User: The target is a HicB-like antitoxin domain protein from Companilactobacillus mishanensis, and the binder is a 94-residue minibinder.
Target sequence: MKAVYPVTMIKCDRDYSPYYINIPDFDFSFHAENIVDAMETARQNICKRIMKLNREGKVIPKSNSIIPTTYQSDIITLIDIDTDKYLNLPEKKRFKVMF
Starting binder sequence: SESFEGLPEELRRHIPRMRRFAREFKRARSEEEQEDVVERYLMPILKAAEEPDMELVVEVPDPLAPGMYVRVILTKFDGSVSYPLELIPEEELQ

Folding the sequences together gives this model.
């Protein structure tokens, strides 16, 4: 499945992850170190969420190329995704800590 | 109760700092303060690690929402780290 979604970014005063990213169509936010990683992280998280919605039989947000004009953001961009390309990514080593 | 099962030696040396993270996180009074605690205590651990591609998941009780946990997913990709915060009911912990 191929789609586009708007992504907004605000630059914050932080040492390691100065970018705060919001993906309105998925009600999802995260922090990132730089714009390139923010874009790739957004792409991966959108794909993960689309696949979860599909497994649950829920409505997937339609592809959206409308850039919101009411957001107070330093950067606004469209992110293209392809869920088929996401399925073939190598797995990362994952470690878990619980408190 | 705490769990550090399966951590590599590279991360195990930082357990004292992870415990300090949990203490400070439980004292946070806003989501912004929670994010500041993650930035101060967890980000340096991931940035210092030699492994360029890894994911560290930290689950901690949410002081702002009783009965909920916050799942902090620190993803290191090509040496850069990003994290979302997710809310998880206690009964859905794995």
């Amino acid at each position: 499945m191929k789609a586009v979604y708007p992504v907004t970014m605000i630059k914050c005063d932080r040492d390691y992850s100065p970018y705060y990213i919001n993906i309105p169509d998925f009600d999802f936010s995260f922090h990132a170190e730089n714009i390139v990683d923010a874009m790739e992280t957004a792409r991966q998280n959108i794909c993960k969420r689309i696949m979860k919605l599909n497994r649950e039989g829920k409505v997937i947000p339609k592809s959206n190329s409308i850039i919101p004009t009411t957001y107070q953001s330093d950067i606004i961009t469209l992110i293209d995704i392809d869920t088929d390309k996401y399925l073939n990514l190598p797995e990362k080593k994952r470690f878990k800590v619980m408190f | 109760s705490e769990s550090f099962e399966g951590l590599p030696e590279e991360l195990r040396r930082h357990i004292p700092r992870m415990r300090r993270f949990a203490r400070e996180f439980k004292r946070a009074r806003s989501e912004e303060e929670q994010e500041d605690v993650v930035e101060r205590y967890l980000m340096p651990i991931l940035k210092a690690a030699e492994e360029p591609d890894m994911e560290l998941v930290v689950e901690v009780p949410d002081p702002l929402a009783p009965g909920m946990y916050v799942r902090v997913i620190l993803t290191k990709f090509d040496g850069s780290v990003s994290y979302p915060l997710e809310l998880i009911p206690e009964e859905e912990l794995q």
Where does the binder sit?

Model: It lies along two exposed strand edges of the target and a nearby loop. Binder strand 1 pairs with the target strand running from Arg94 to Met98, a stretch that alternates positive side chains (Arg94, Lys96) with hydrophobic ones (Phe95, Val97). The binder's N-terminal loop and helix 1 cover that hydrophobic face and the neighboring Phe99. Binder strand 3 runs beside target residues Phe28 to Ala32, and acids on binder helix 2 face the target loop from Arg14 to Ser17. None of this comes from the bench: structures and binding effects alike are computational predictions.

User: The starting design is the first "current lead". Take p.Ser80Tyr, on binder strand 3. What does it do?

Model: It is predicted to destabilize the complex, so Ser80 stays. In the lead, Ser80 hydrogen-bonds to target Glu33 and Asp37 and touches both. Tyr80 keeps contact with Asp37 alone, without the hydrogen bonds, and binder Glu39 loses one to the backbone of target Tyr16. Probably the bulky ring is a poor substitute for a small hydroxyl beside two acids.

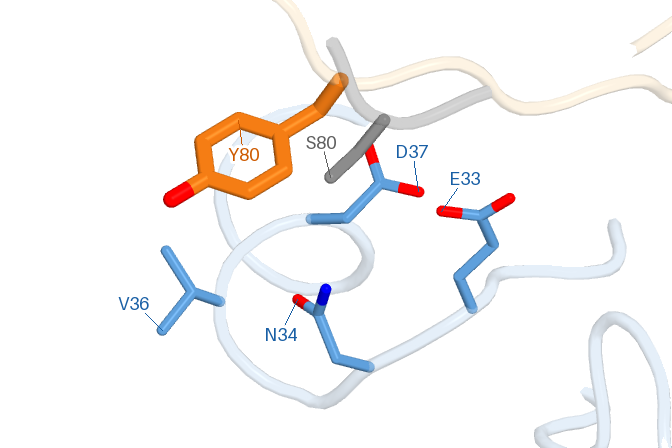
Close-up of p.Ser80Tyr, with the old side chain in gray, the new one in orange and target residues Glu33, Asn34, Val36 and Asp37 in blue. Throughout, dashed lines are the polar contacts of just the one model drawn; the text follows the consensus of the predictions, so the two can differ.

User: Next is p.Ala22Ser + p.Tyr83Trp. Position 22 is on helix 1, near target Phe99; position 83 is on strand 3, beside target His31.

Model: This double mutant ranks higher in the predictions and becomes the current lead. Ser22 still rests against Phe99, as Ala22 did. Trp83 keeps the backbone pairing and the contact with His31, and adds a hydrogen bond and packing to target Ser17. The larger aromatic, which also carries a polar N-H, may suit this spot better, but the pair alone can't say which mutation matters.

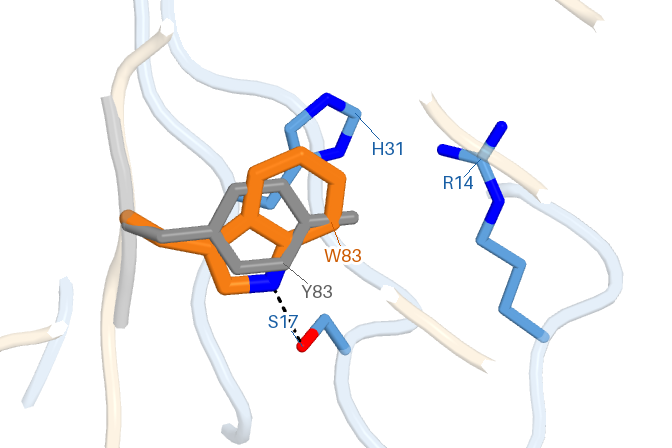
Close-up of p.Tyr83Trp beside target residues Arg14, Ser17 and His31.

User: On that lead, consider p.Phe4Leu + p.Ser22Thr + p.Ser82Thr: one in the N-terminal loop, one on helix 1, one on strand 3.

Model: The triple mutant is less likely to bind, by the model, and isn't kept. Leu4 still meets target Val97 and Phe99, Thr22 still meets Phe99, and Thr82 adds His31 to the Phe30 and Ala32 contacts of Ser82. Elsewhere, binder Arg19 gains contact with Phe99 while Pro61 loses it. These contacts don't explain the drop, and the three mutations can't be told apart.

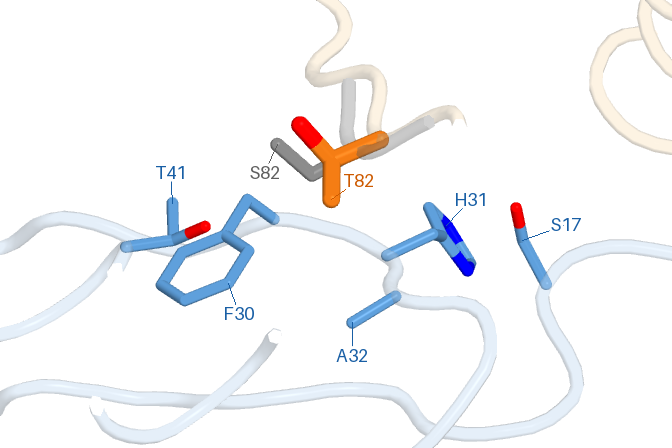
Close-up of p.Ser82Thr with target residues Ser17, Phe30, His31, Ala32 and Thr41.

User: What about p.Met18Arg + p.Pro44Asn? Met18 is on helix 1 and Pro44 on helix 2.

Model: It is predicted to destabilize the complex by a wide margin, and the lead stands. Met18 lies against target Val97 and Phe99, and Pro44 against Tyr16. For the mutant, the model finds no dependable placement, so its new contacts can't be read. A positive charge is likely unwelcome on the hydrophobic patch that Met18 covers, though the share due to Asn44 is unknown.

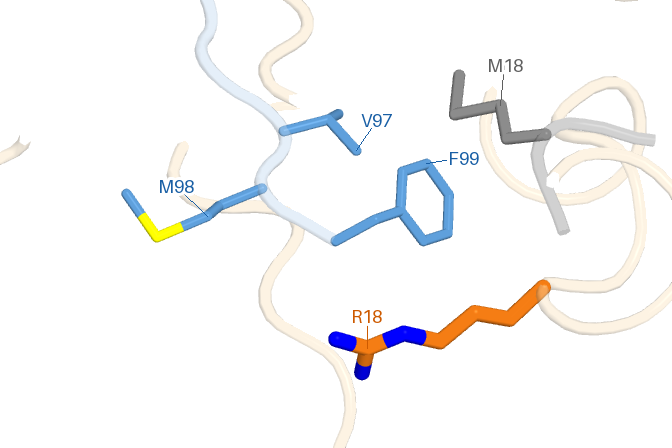
Close-up of p.Met18Arg, laid onto the earlier design's pose, with target residues Val97, Met98 and Phe99.

User: Now p.Gly6Lys + p.Leu11Ser, in the N-terminal loop and on helix 1.

Model: This one ranks far lower in the predictions, and both original residues remain. Leu11 packs against target Phe95, while Gly6 only grazes the same ring. The mutant's pose is too uncertain to show what replaces those contacts. Swapping leucine for a small polar serine probably gives up hydrophobic cover over Phe95, but Lys6 arrives at the same time and may share the blame.

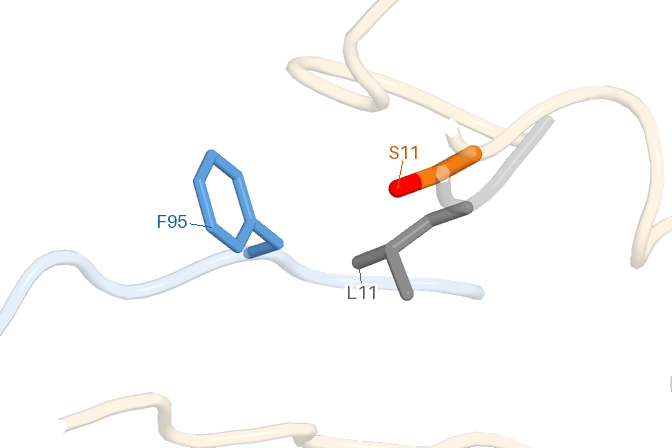
Close-up of p.Leu11Ser, laid onto the earlier design's pose, with target residue Phe95.

User: And p.Phe4Ala + p.Pro44Ala, which trims one side chain in the loop and one on helix 2?

Model: By the model, it is much less likely to bind, so neither mutation is carried forward. Phe4 covers target Val97 and Phe99; Ala4 reaches only Val97. Pro44 touches Tyr16, and Ala44 has no lasting contact with the target. Binder Glu39 also shifts, gaining a salt bridge with Arg14 but losing hydrogen bonds to the backbone of Asp15 and to both the backbone and side chain of Ser17. Lost hydrophobic bulk is a reasonable explanation, shared between the two sites.

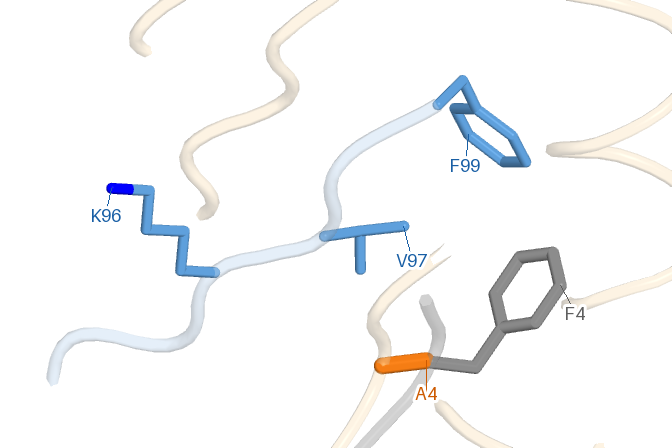
Close-up of p.Phe4Ala with target residues Lys96, Val97 and Phe99.

User: Try more bulk instead: p.Leu7Trp in the N-terminal loop, together with p.Pro61Thr at the end of strand 1.

Model: The prediction is strongly destabilizing, and the lead is unchanged. Leu7 nestles against target Phe95 and Val97, and Pro61 against Phe99. With the mutant's placement unreliable, the fate of those contacts is unclear. Trp7 is hydrophobic but much larger than leucine, so it may not fit the same space; Thr61 could contribute too.

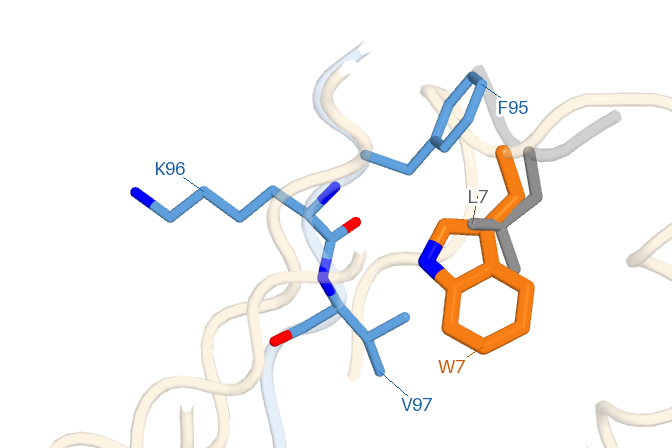
Close-up of p.Leu7Trp, laid onto the earlier design's pose, with target residues Phe95, Lys96 and Val97.

User: Then p.Glu59Asp + p.Ser82Thr, on strands 1 and 3. The first keeps its negative charge.

Model: Even so, this mutant ranks far lower by prediction and is set aside. Glu59 forms a salt bridge with target Lys96, while its backbone pairs with Val97 and Phe99. Ser82 touches Phe30 and Ala32. The model gives no trustworthy pose for the replacements. Aspartate is shorter, so it may reach Lys96 less well, but Thr82 is present as well and the effect can't be assigned.

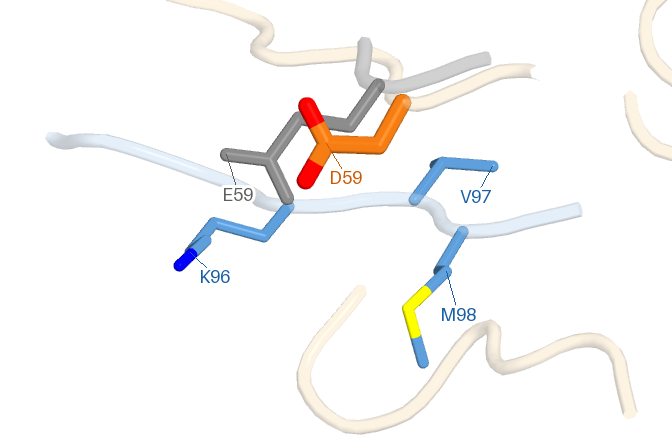
Close-up of p.Glu59Asp with target residues Lys96, Val97 and Met98.

User: A single mutation now: p.Lys76Gln on strand 2, near the rim of the interface.

Model: It is predicted to destabilize the complex severely, so Lys76 stays. Lys76 makes only marginal contact with target Lys92, and the model can't place the glutamine mutant with confidence. Nothing in the contacts accounts for so large a drop. Losing a positive charge next to a lysine would not, by itself, be expected to hurt.

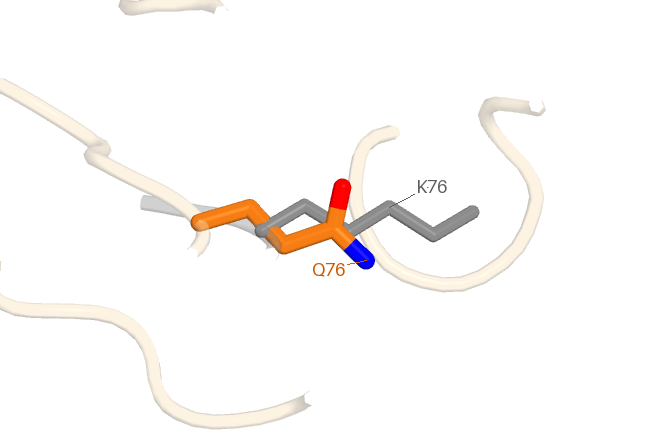
Close-up of p.Lys76Gln, where no target residue is close enough to be drawn.

User: What happens with p.Asp53Thr + p.Glu55Leu, both on strand 1 beside the target's positive residues?

Model: The double mutant is far less likely to bind, by the model, and is dropped. Glu55 makes a salt bridge with target Arg94, and its backbone pairs with Lys93 and Phe95; Asp53 sits at the fringe of Lys93. No reliable pose shows what follows the change. Both mutations remove a negative charge near positive target residues, which is a plausible cause, though the two can't be separated.

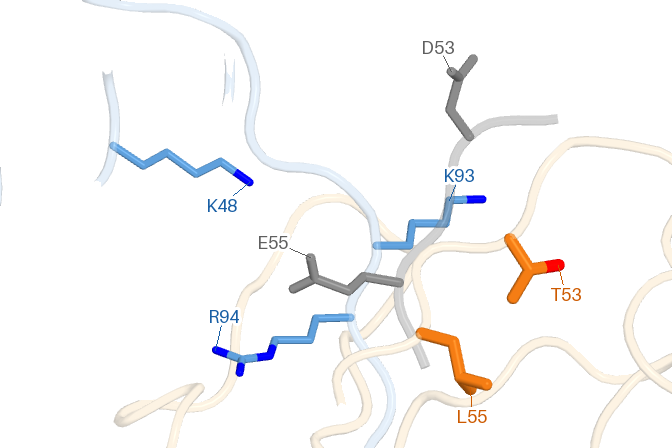
Close-up of p.Glu55Leu and p.Asp53Thr, laid onto the earlier design's pose, with target residues Lys48, Lys93 and Arg94.

User: Now p.Ile88Val, near the end of strand 3, a position without steady contact with the target.

Model: This mutant ranks higher in the predictions, and Val88 joins the current lead. It too has no steady contact with the target. Around it, binder Met43 and Lys47 gain contact with target Glu33, while Ser82 loses Ala32. How the loss of one methylene leads to this isn't evident from the contacts.

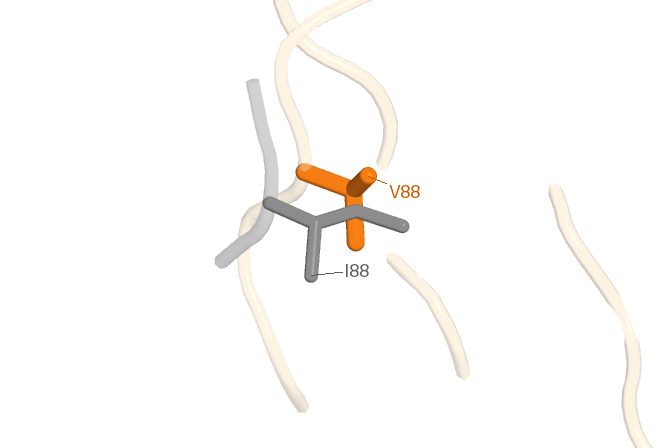
Close-up of p.Ile88Val, where no target residue is close enough to be drawn.

User: Another position without steady target contact: p.Asp78Gly, in the loop between strands 2 and 3.

Model: It is predicted to be strongly destabilizing, and Asp78 is retained. Gly78 doesn't touch the target either, but contacts change elsewhere. Binder Asp36 loses its salt bridge with Arg14 while Glu39 gains one, and Glu39 gives up hydrogen bonds to the backbone of Asp15 and Tyr16. Asp53 gains backbone pairing with Lys93. Glycine is unusually flexible, so it may loosen the loop, an indirect effect the contacts can't confirm.

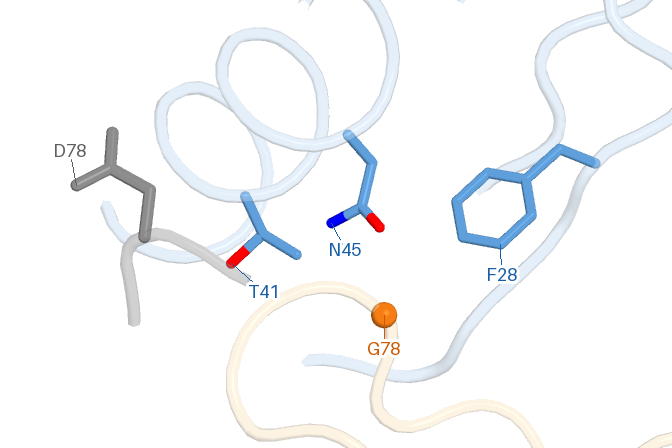
Close-up of p.Asp78Gly, with the old binder laid onto the new pose and target residues Phe28, Thr41 and Asn45.

User: Go back to position 83 with p.Trp83Tyr, leaving everything else in the lead alone.

Model: The complex is predicted to be much less stable, so Trp83 stays. Tyr83 keeps the backbone pairing and packing with target His31 but loses both the hydrogen bond and the contact with Ser17. Binder Met43 and Lys47 also lose Glu33, despite a new backbone hydrogen bond from Glu35 to Arg14 and a new salt bridge from Glu86 to target Arg49. This isolates the position: in this background the model clearly favors tryptophan, probably in part for its reach to Ser17.

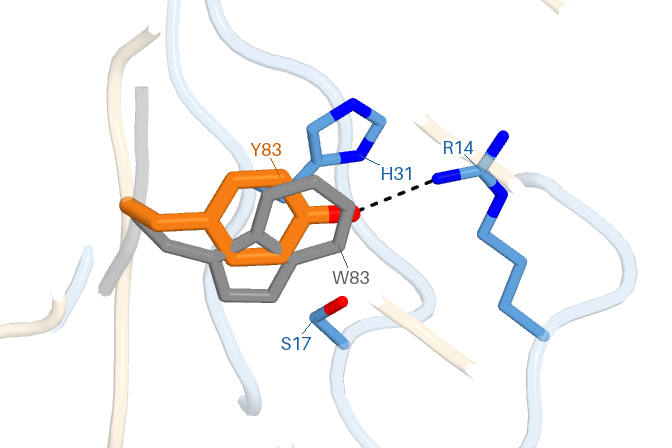
Close-up of p.Trp83Tyr with target residues Arg14, Ser17 and His31.

User: Consider p.Glu2Trp + p.Ser3Ile + p.Ser80Asn, two at the N-terminus and one on strand 3.

Model: That triple mutant ranks far lower, by prediction, and none of it is kept. In the lead, Glu2 rests on target Phe99, Ser3 pairs through its backbone with Met98, and Ser80 hydrogen-bonds to Asp37. The mutant has no pose firm enough to compare. Two bulky hydrophobic residues at the N-terminus may disturb the local fit, but Asn80 could matter equally.

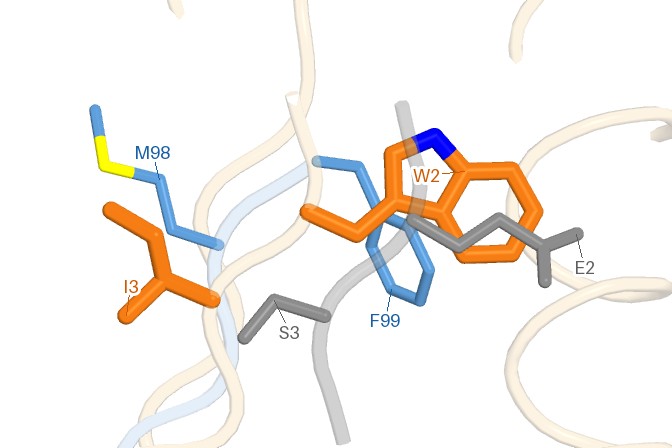
Close-up of p.Ser3Ile and p.Glu2Trp with target residues Met98 and Phe99.

User: Next, p.Glu39Asp + p.Phe77Val: a shorter acid on helix 2 and a smaller hydrophobic residue on strand 2.

Model: By the model, this pair is more likely to bind, and both mutations enter the current lead. Asp39 retains the hydrogen bonds to the backbone of target Asp15, Tyr16 and Ser17 and to the Ser17 side chain, losing just some packing on Ser17. Val77 still touches Lys92. Nearby, Met43 gains Ser17, Lys47 loses Tyr16, and Trp83 loses packing on Ser17. The shorter acid evidently still serves the loop in the model, but the source of the gain is unresolved.

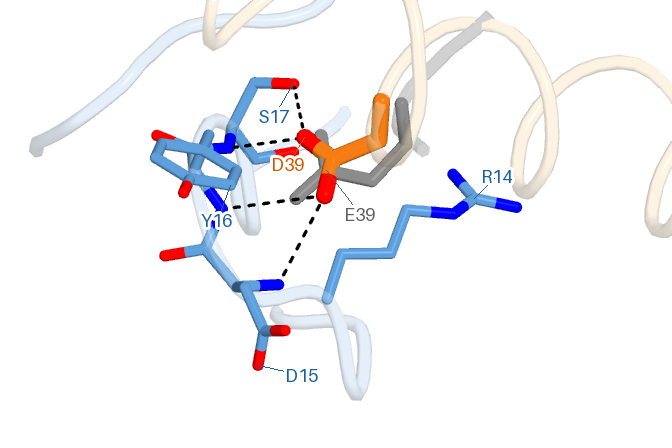
Close-up of p.Glu39Asp with target residues Arg14, Asp15, Tyr16 and Ser17.

User: Take p.Arg12Ala + p.Met18Phe on helix 1, with p.Met43Gly on helix 2.

Model: A large loss of stability is predicted, and the lead holds. Position 12 has no steady target contact before or after, and Phe18 still covers Val97 and Phe99 as Met18 does. Met43, however, packs on Tyr16, Ser17 and Glu33, whereas Gly43 just grazes Tyr16. Binder Leu7 also loses Phe95, and Glu35 and Asp39 lose hydrogen bonds to His31 and Ser17, while Trp83 regains contact with Ser17. Removing the side chain at 43 is the clearest local loss, but the three mutations remain confounded.

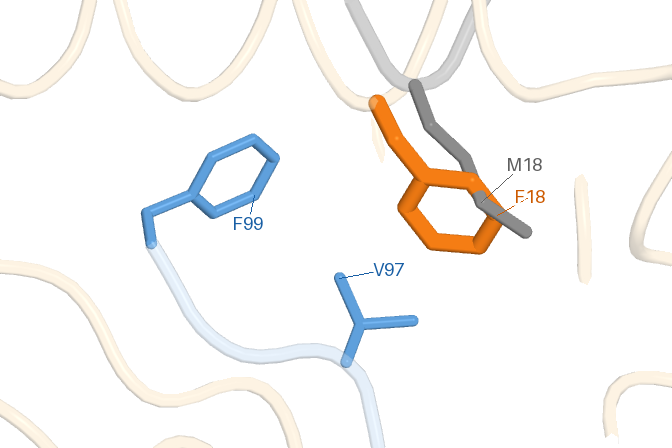
Close-up of p.Met18Phe with target residues Val97 and Phe99.

User: Position 82 on its own this time: p.Ser82Val.

Model: It ranks lower in the predictions, so serine remains. Ser82 sits loosely near target Phe30, His31 and Thr41, while Val82 packs on Phe30, Ala32 and Thr41. Lys47 regains Tyr16 and Trp83 regains Ser17, though Met43 loses Ser17. On balance the mutant touches more yet scores no better for it, so the contacts leave the result unexplained.

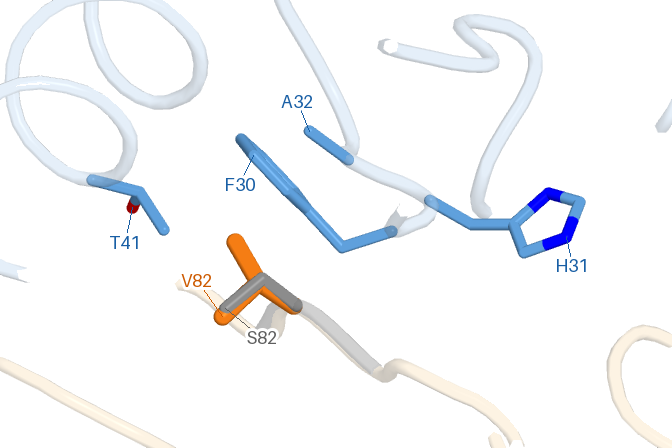
Close-up of p.Ser82Val with target residues Phe30, His31, Ala32 and Thr41.

User: And p.Val58Glu, in the middle of strand 1?

Model: It is predicted to destabilize the complex greatly, and Val58 is kept. Val58 packs on target Phe99; Glu58 touches Val97 instead. Binder Glu59 loses its backbone pairing with Val97 and Phe99, and Leu11 loses Phe95. New contacts from Ile15 and Arg19 to Phe99, and from Glu55 to Lys92, don't make up for this in the model. A charged side chain is probably a poor match for this hydrophobic surface.

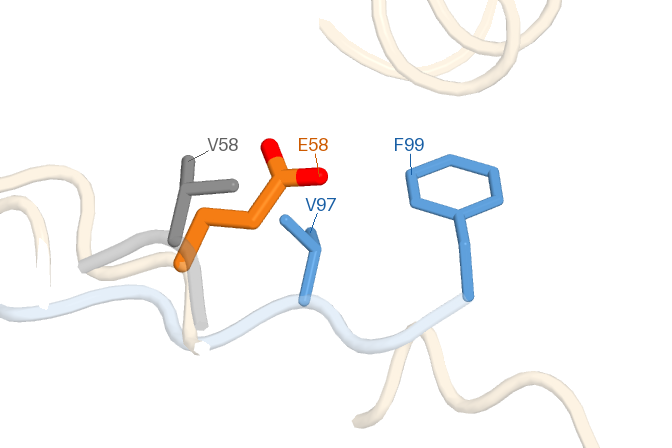
Close-up of p.Val58Glu with target residues Val97 and Phe99.

User: Then p.Ala49Met + p.Met54Ile + p.Pro84Asn: the loop after helix 2, strand 1 and strand 3.

Model: The triple mutant is predicted to stabilize the complex, and all three mutations are carried forward. Met49, like Ala49, has no steady target contact. Ile54 still packs on Phe95, and Asn84 still touches Phe28 and Phe30. The one listed change elsewhere is a lost hydrogen bond from binder Glu35 to His31. The contacts therefore don't reveal where the improvement comes from.

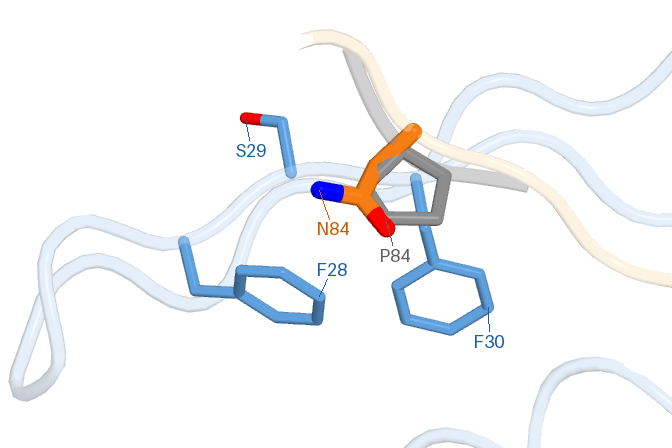
Close-up of p.Pro84Asn with target residues Phe28, Ser29 and Phe30.

User: Which design is the overall best, and how does it compare with the start?

Model: The last lead is the overall best, and it ranks far higher than the starting design in the predictions. It combines p.Ala22Ser, p.Glu39Asp, p.Ala49Met, p.Met54Ile, p.Phe77Val, p.Tyr83Trp, p.Pro84Asn and p.Ile88Val. Its interface is modelled with confidence, but whether it really binds is unknown.
Final binder sequence: SESFEGLPEELRRHIPRMRRFSREFKRARSEEEQEDVVDRYLMPILKAMEEPDIELVVEVPDPLAPGMYVRVILTKVDGSVSWNLELVPEEELQ

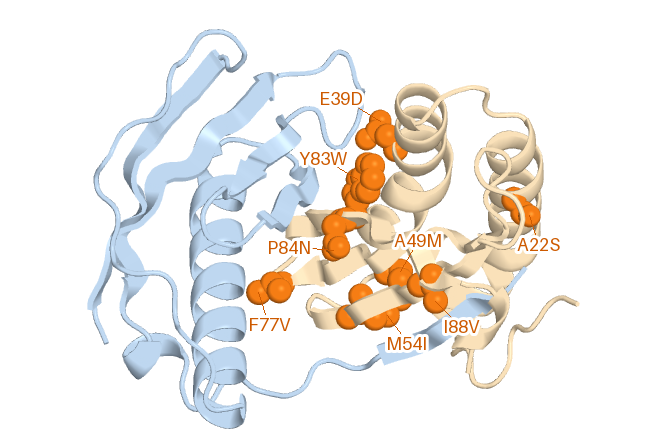
The whole final complex, with the target in pale blue, the binder in pale orange and the side chains that differ from the start as orange spheres.

User: So what does this target want from a binder?

Model: First, the predictions favor hydrophobic cover over target Phe95, Val97 and Phe99. Binder positions 4, 7, 11, 18, 54, 56, 58 and 60 supply it. Glutamate at 58 is clearly disfavored on its own; arginine at 18, serine at 11, alanine at 4 and tryptophan at 7 appear only in losing combinations, so caution there is reasonable rather than proven.

Second, they favor acids facing positive charge: Glu55 toward Arg94, Glu59 toward Lys96, and Glu35 and Asp36 toward Arg14. Replacing Glu55 or Glu59 coincides with large predicted losses, always alongside another mutation. At 39, an acid that hydrogen-bonds to the loop from Asp15 to Ser17 works in the model, and aspartate is compatible with the best design.

Third, strand 3 wants tryptophan at 83, the best-supported single choice, meeting Ser17 and His31. Position 80 favors a small serine near Asp37 over tyrosine, and 82 favors serine over valine, for reasons the contacts don't show. Met43 is worth keeping against Tyr16, Ser17 and Glu33, though its loss was never tested alone.

Finally, avoid judging a position by contact alone. Lys76 and Asp78 barely meet the target or miss it altogether, yet changing either is predicted to be very costly.